# A minibinder against 7,8-dihydroneopterin aldolase

The target is 7,8-dihydroneopterin aldolase from Candidatus Glassbacteria, an enzyme of folate biosynthesis. The site comprises two neighboring stretches of its chain: a short helix with its flanking residues, and a loop near the C terminus.

Target sequence: MDRLTLSGMKFYSHSGLFSFEKDVGQLFEIDVDCYVDLAKAARTDKVGDTVNYPLLFQAVKKIMEHSSFNLMERLAGEIAETALRDFPIRKITVRCRKPRVPVKGFIDYAEVEICREK

Starting design, a helical minibinder of 74 residues: MTEQEQRFKRLIYAGLRDAGYNAEAVFRAPRLKESEAEALALFAIGYAQRQGIELSEDEEDEVEDVARYLVRNR

The predicted pose of the binder on its target:
């Protein structure tokens, strides 16, 4: 199945389990892999035959900037559900990353990956 | 506050900034709880490790004590 991806999107969100995460907010990174048949758009060269990715970006931005969830799973799930509802996407994968977590040791980020289908 | 405690305070602030926070805003956050001092200390300890700063277990405990003091006295 063909795929359209928005990767490395960065948003400031007041989501998190700690009170200071909700009060102050922090930077999250989002990837979205949209599984959709692109054969028509590839043939017609018409923007109406594919996923409107500027509008998808704005939908993700609204969720990230206006939500205050406890868990990255909830945040990624909300993005997936909204995208499937509002866009012609059959399957979506959402990856949500915190670049730093309060742990000892060497870690680049914590990431949740959520997959949803219509 | 001792010289070592001031060093650990600086480390706590640096760890929060490395994690992408406005560190001053964290300590002004209206709902910040003393029970969250461990998380604040872990940002500092993780940051120290990435910078090659070696902290003993006793020093890690002191970082948490300093974080708790900062929350309590903000």

Every structure and binding outcome here comes from computation, not experiment. Each step mutates the incumbent, the best design so far, and is compared with it. Residues belong to the binder unless labeled as the target's.

## Helix 3 and its neighbors

Step 1. The predicted change in binding for E36S is a decrease. E36, in helix 3, packs against target F18, S19 and F20 and hydrogen-bonds to both the side chain and backbone of target S19. Serine keeps only the contact with target F20, and is probably too short to reach the polar partners.

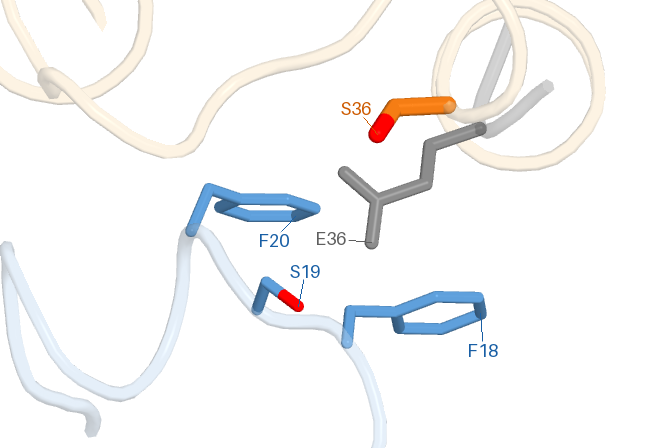
E36S beside target F18, S19 and F20, with the old side chain in gray, the new one in orange and target residues in blue. Each close-up shows one of several predicted models, with close polar atoms joined by dashes; a bond that most other predictions lack is treated as absent in the text.

Step 2. For A19E, modeled binding is greatly weakened relative to the incumbent. A19, in helix 1, rests against target R100, whereas the glutamate variant cannot be placed reliably on the target. An acid beside an arginine looks attractive, but there may be room here for little more than a methyl group.

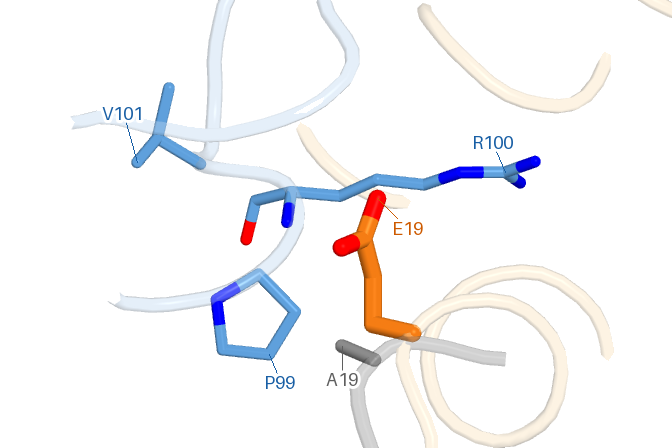
A19E with target P99, R100 and V101.

Step 3. Relative to the incumbent, F43Y is predicted to bind better, and it is carried forward. In helix 3, F43 spans both parts of the site, touching target F20, R100, V101 and P102. Tyrosine keeps all but target R100. Its hydroxyl makes no evident hydrogen bond to the target, so the contacts leave the gain unexplained.

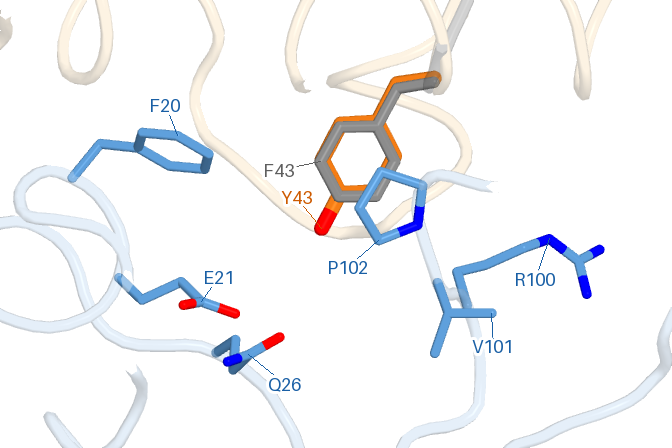
F43Y among target F20, E21, Q26, R100, V101 and P102.

Step 4. If V26L+E36D is made, binding is expected to be poorer. Position 26, in helix 2, packs against target F20 as either valine or leucine. Aspartate retains the charge at 36 but loses target F18 and both hydrogen bonds to target S19. Insufficient reach is a plausible cause, although the leucine may contribute.

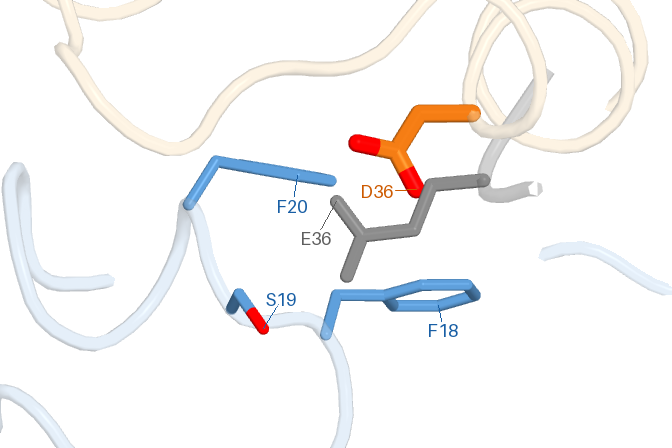
E36D next to target F18, S19 and F20.

Step 5. The modeled complex suggests that A25E+E36L loosens binding considerably. Position 25, in helix 2, still touches target V24, now placing a charge by a nonpolar side chain. L36 packs against target F18 and F20, but its side chain cannot hydrogen-bond to target S19. L40 and Y43 also lose target F20. Either mutation could be responsible.

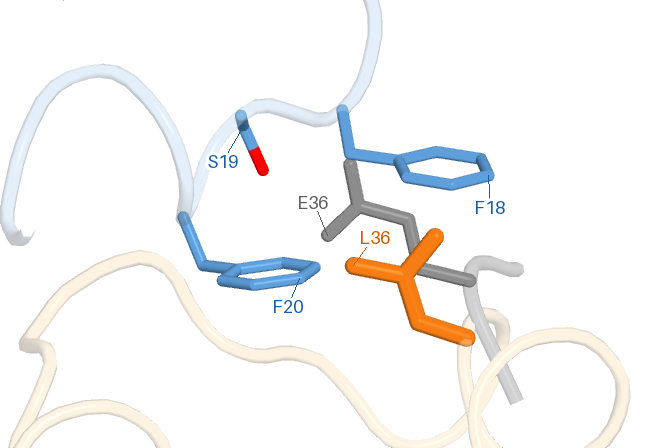
E36L with target F18, S19 and F20.

Step 6. The predicted change for E36Q+Y43F is a large decrease in binding. Glutamine keeps one hydrogen bond to target S19 but loses the bond to its backbone and the packing on target F18. The restored F43 trades target F20 for target R100. Since the pair also undoes step 3, both changes may carry a cost.

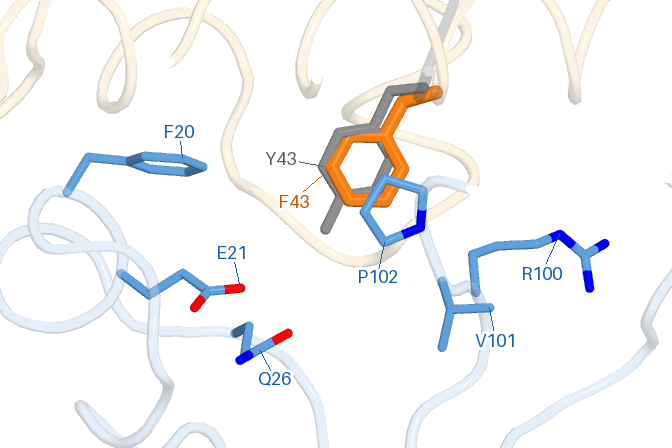
Y43F amid target F20, E21, Q26, R100, V101 and P102.

Step 7. For R31N+Y43F, computed binding is essentially unchanged, and the incumbent stays. R31, in the loop before helix 3, forms a salt bridge with target D23. Asparagine substitutes a hydrogen bond and preserves the backbone bonds to target S19 and D23. F43 keeps the tyrosine's contacts and adds target R100. The salt bridge seems replaceable here, though opposing effects could be canceling.

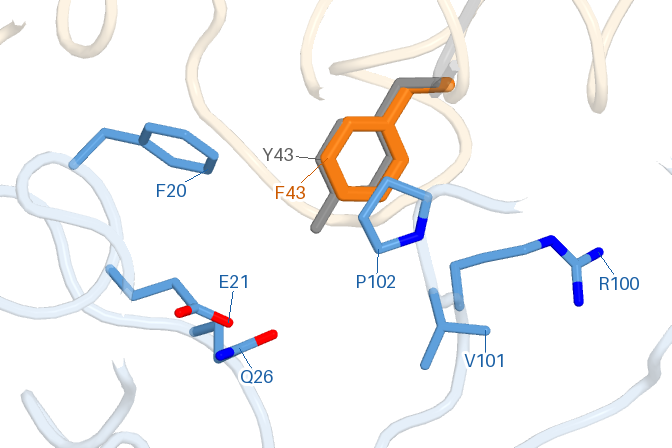
Y43F surrounded by target F20, E21, Q26, R100, V101 and P102.

Step 8. Relative to the incumbent, L42W+Q49N is predicted to bind better, and both helix 3 mutations are retained. W42 lies against target P102, V103 and K104, as leucine did, and its broad indole ring may cover this loop more fully. N49 stays on target F106 but lacks the glutamine's hydrogen bond to the backbone of target G105. The salt bridge to target K104 passes from E60 to E64. Neither mutation can be credited alone.

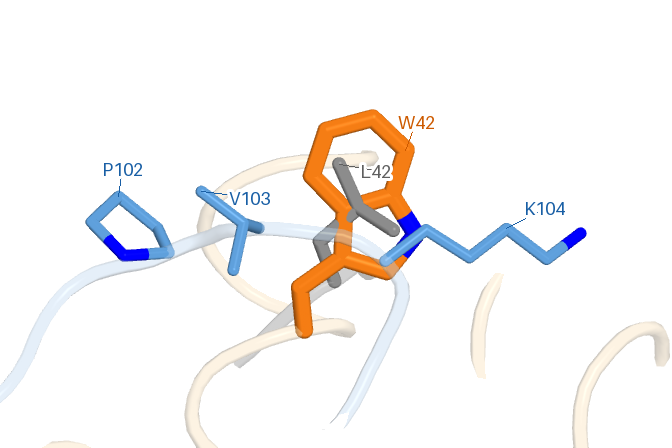
L42W against target P102, V103 and K104.

## The binder loops facing the target helix

Step 9. If N22T+K33G is made, binding is expected to be much poorer. N22 and K33 are loop residues that only graze target V24 and S19, respectively, and neither replacement holds a lasting contact. A25 and V26 also lose target V24. Such marginal contacts hardly explain the drop, which may instead reflect altered loop shape or flexibility.

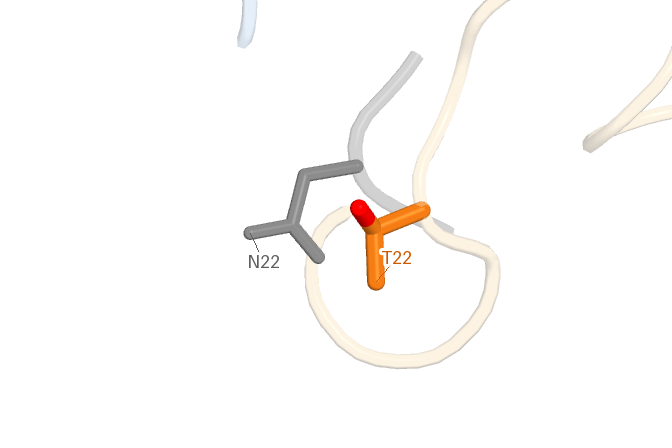
N22T, with no target residue near enough to be drawn.

Step 10. The modeled complex suggests that A29I tightens binding, and this design becomes the incumbent. The loop alanine touches only target D23, while isoleucine also reaches target S19 and F20. W42 gains target G105 as well. The larger nonpolar surface apparently outweighs the loss of R31's backbone hydrogen bonds to target S19 and D23.

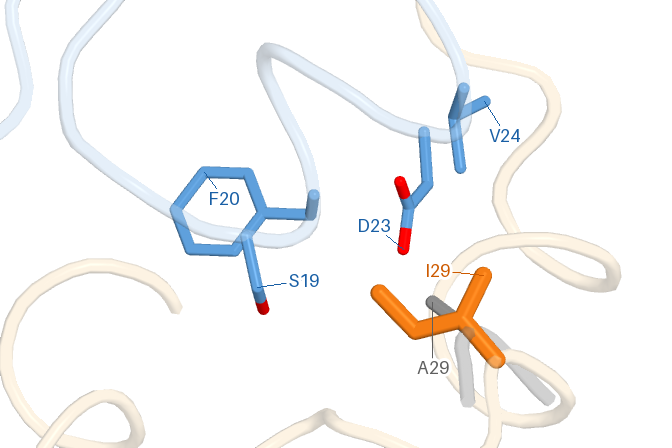
A29I beside target S19, F20, D23 and V24.

## The surfaces around target F20 and R100

Step 11. The predicted change in binding for L40I+N49A is a decrease. These helix 3 positions keep their respective partners, target F20 and F106, but W42 loses target G105 and I45 loses target F106. A β-branched residue at 40 or a smaller one at 49 may subtly alter how the helix sits.

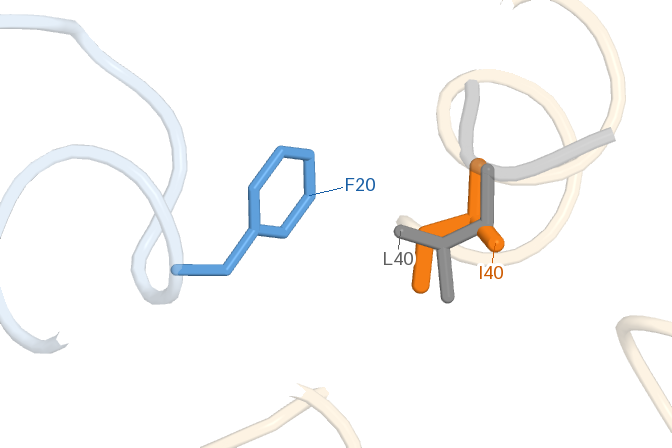
L40I against target F20.

Step 12. For R50M, computed binding is greatly weakened relative to the incumbent. R50, in helix 3, packs against target R100 despite their like charges. Methionine keeps the packing and removes the apparent repulsion, yet D18 no longer packs on target R100, E36 loses target F20 and W42 loses target G105. The arginine may help organize the interface, but its direct contacts do not show how.

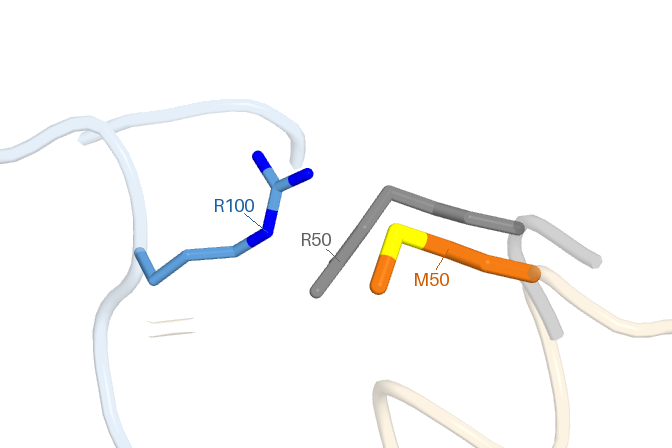
R50M beside target R100.

Step 13. Relative to the incumbent, R31K+E38D is predicted to bind worse. Lysine remains positive but loses the salt bridge to target D23 and only brushes target S19. In helix 3, the shorter D38 gives up a faint contact with target K104. Together with step 7, this suggests that engaging target D23 matters more than charge at 31, although neither step isolates that position.

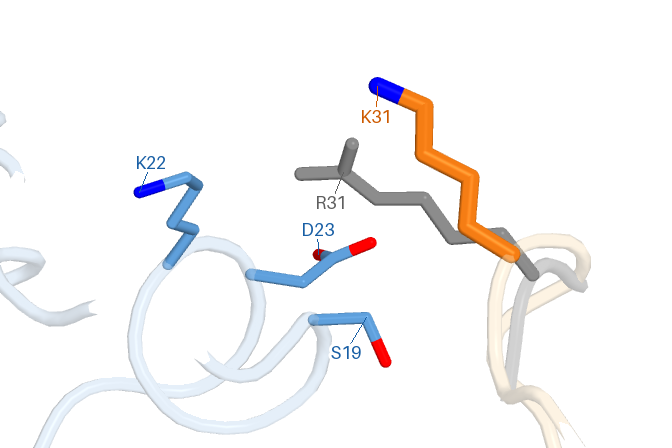
R31K near target S19, K22 and D23.

Step 14. If L40M+R50Q is made, binding is expected to be much poorer. M40 still meets target F20 and Q50 still meets target R100, while W42 loses target G105 and I45 loses target F106. As in step 12, a neutral residue at 50 accompanies a large loss, though M40 may share in it.

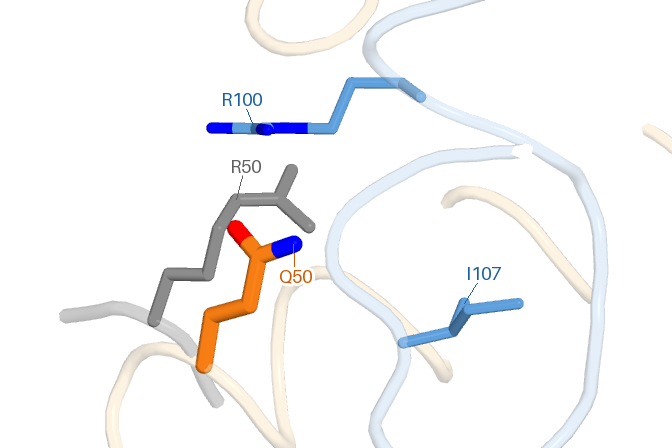
R50Q with target R100 and I107.

Step 15. The modeled complex suggests that E36Q alone loosens binding. Glutamine again retains target F20 and one hydrogen bond to target S19, but loses target F18 and the backbone bond. Because its length matches glutamate's, the result points to a need for the carboxylate, a strong acceptor for a backbone NH.

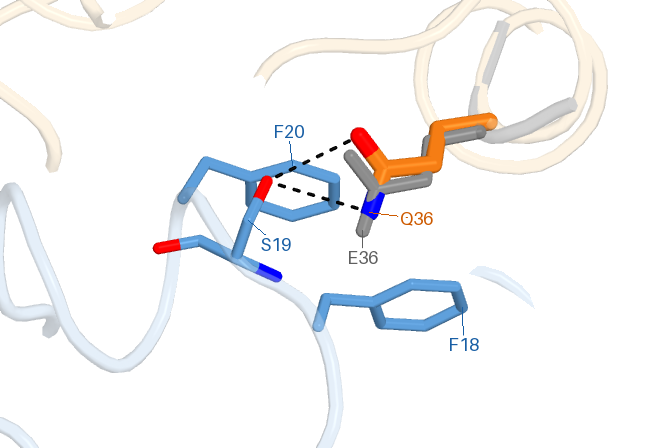
E36Q next to target F18, S19 and F20.

Step 16. The predicted change for D18K is a large decrease in binding. D18, in helix 1, forms a salt bridge with target R100. Lysine still packs there but turns attraction into repulsion, with R50 already nearby, which probably accounts for the loss. Contacts from W42 to target G105 and I45 to target F106 also disappear.

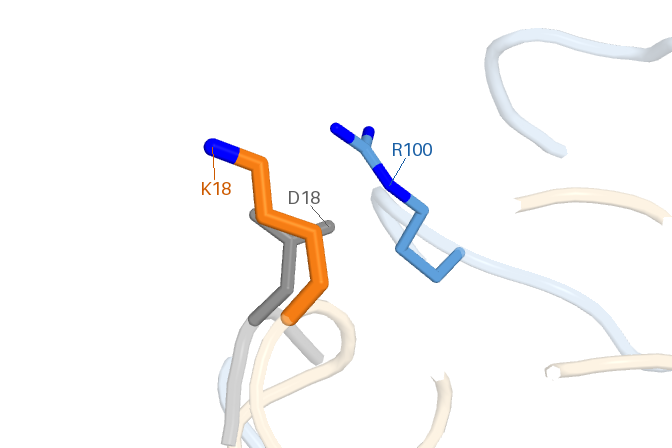
D18K facing target R100.

## The loops flanking helix 2

Step 17. For G20S+L32Q, computed binding is improved relative to the incumbent, and both loop mutations are kept. G20 only skims target Y12 and G25. S20 packs against target Y12 and L27, hydrogen-bonding through its backbone to the former and through its hydroxyl to the latter's backbone. Position 32 stays marginal to target S19 and F20. The contacts point toward serine as the source of the gain, but it is not tested separately.

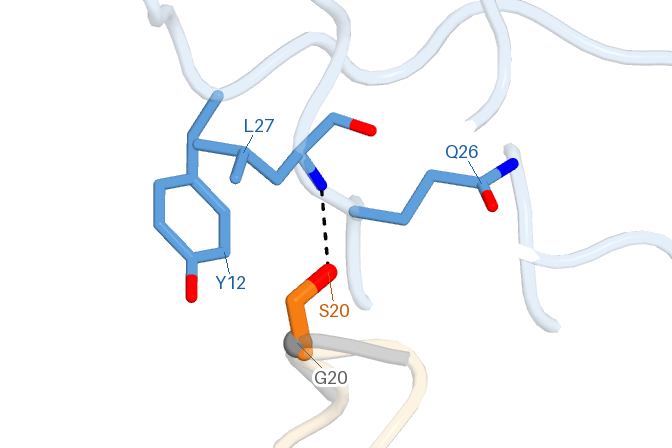
G20S beside target Y12, Q26 and L27.

## The assembled interface

The best design carries G20S+A29I+L32Q+L42W+F43Y+Q49N. It is predicted to bind far better than the starting design, with a confidently modeled interface.

Final sequence: MTEQEQRFKRLIYAGLRDASYNAEAVFRIPRQKESEAEALAWYAIGYANRQGIELSEDEEDEVEDVARYLVRNR

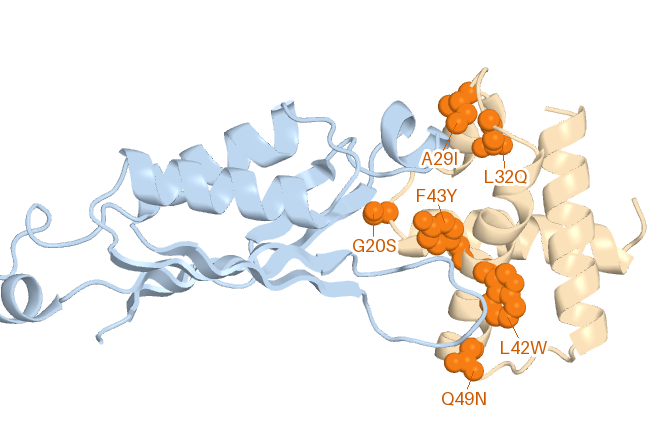
The final complex, with the target in pale blue, the binder in pale orange and side chains that differ from the start as orange spheres.

The predictions favor nonpolar coverage of two patches. Target F20 is surrounded by Y21, V26, I29, L40 and Y43, with isoleucine preferred over alanine at 29 and tyrosine over phenylalanine at 43 when each is changed alone. The target loop from P102 to F106 lies against W42, supported by A39, I45 and N49.

The favored polar contacts are specific: glutamate at 36 for target S19, an acid at 18 for target R100, and a side chain at 31 that engages target D23. Serine at 20 appears to suit the target strand residues Y12 and L27.

The predictions argue against shortening or neutralizing E36, introducing glutamate at 19 or lysine at 18, and changing N22 and K33 together to threonine and glycine. They also favor keeping R50, even though its charge looks mismatched beside target R100.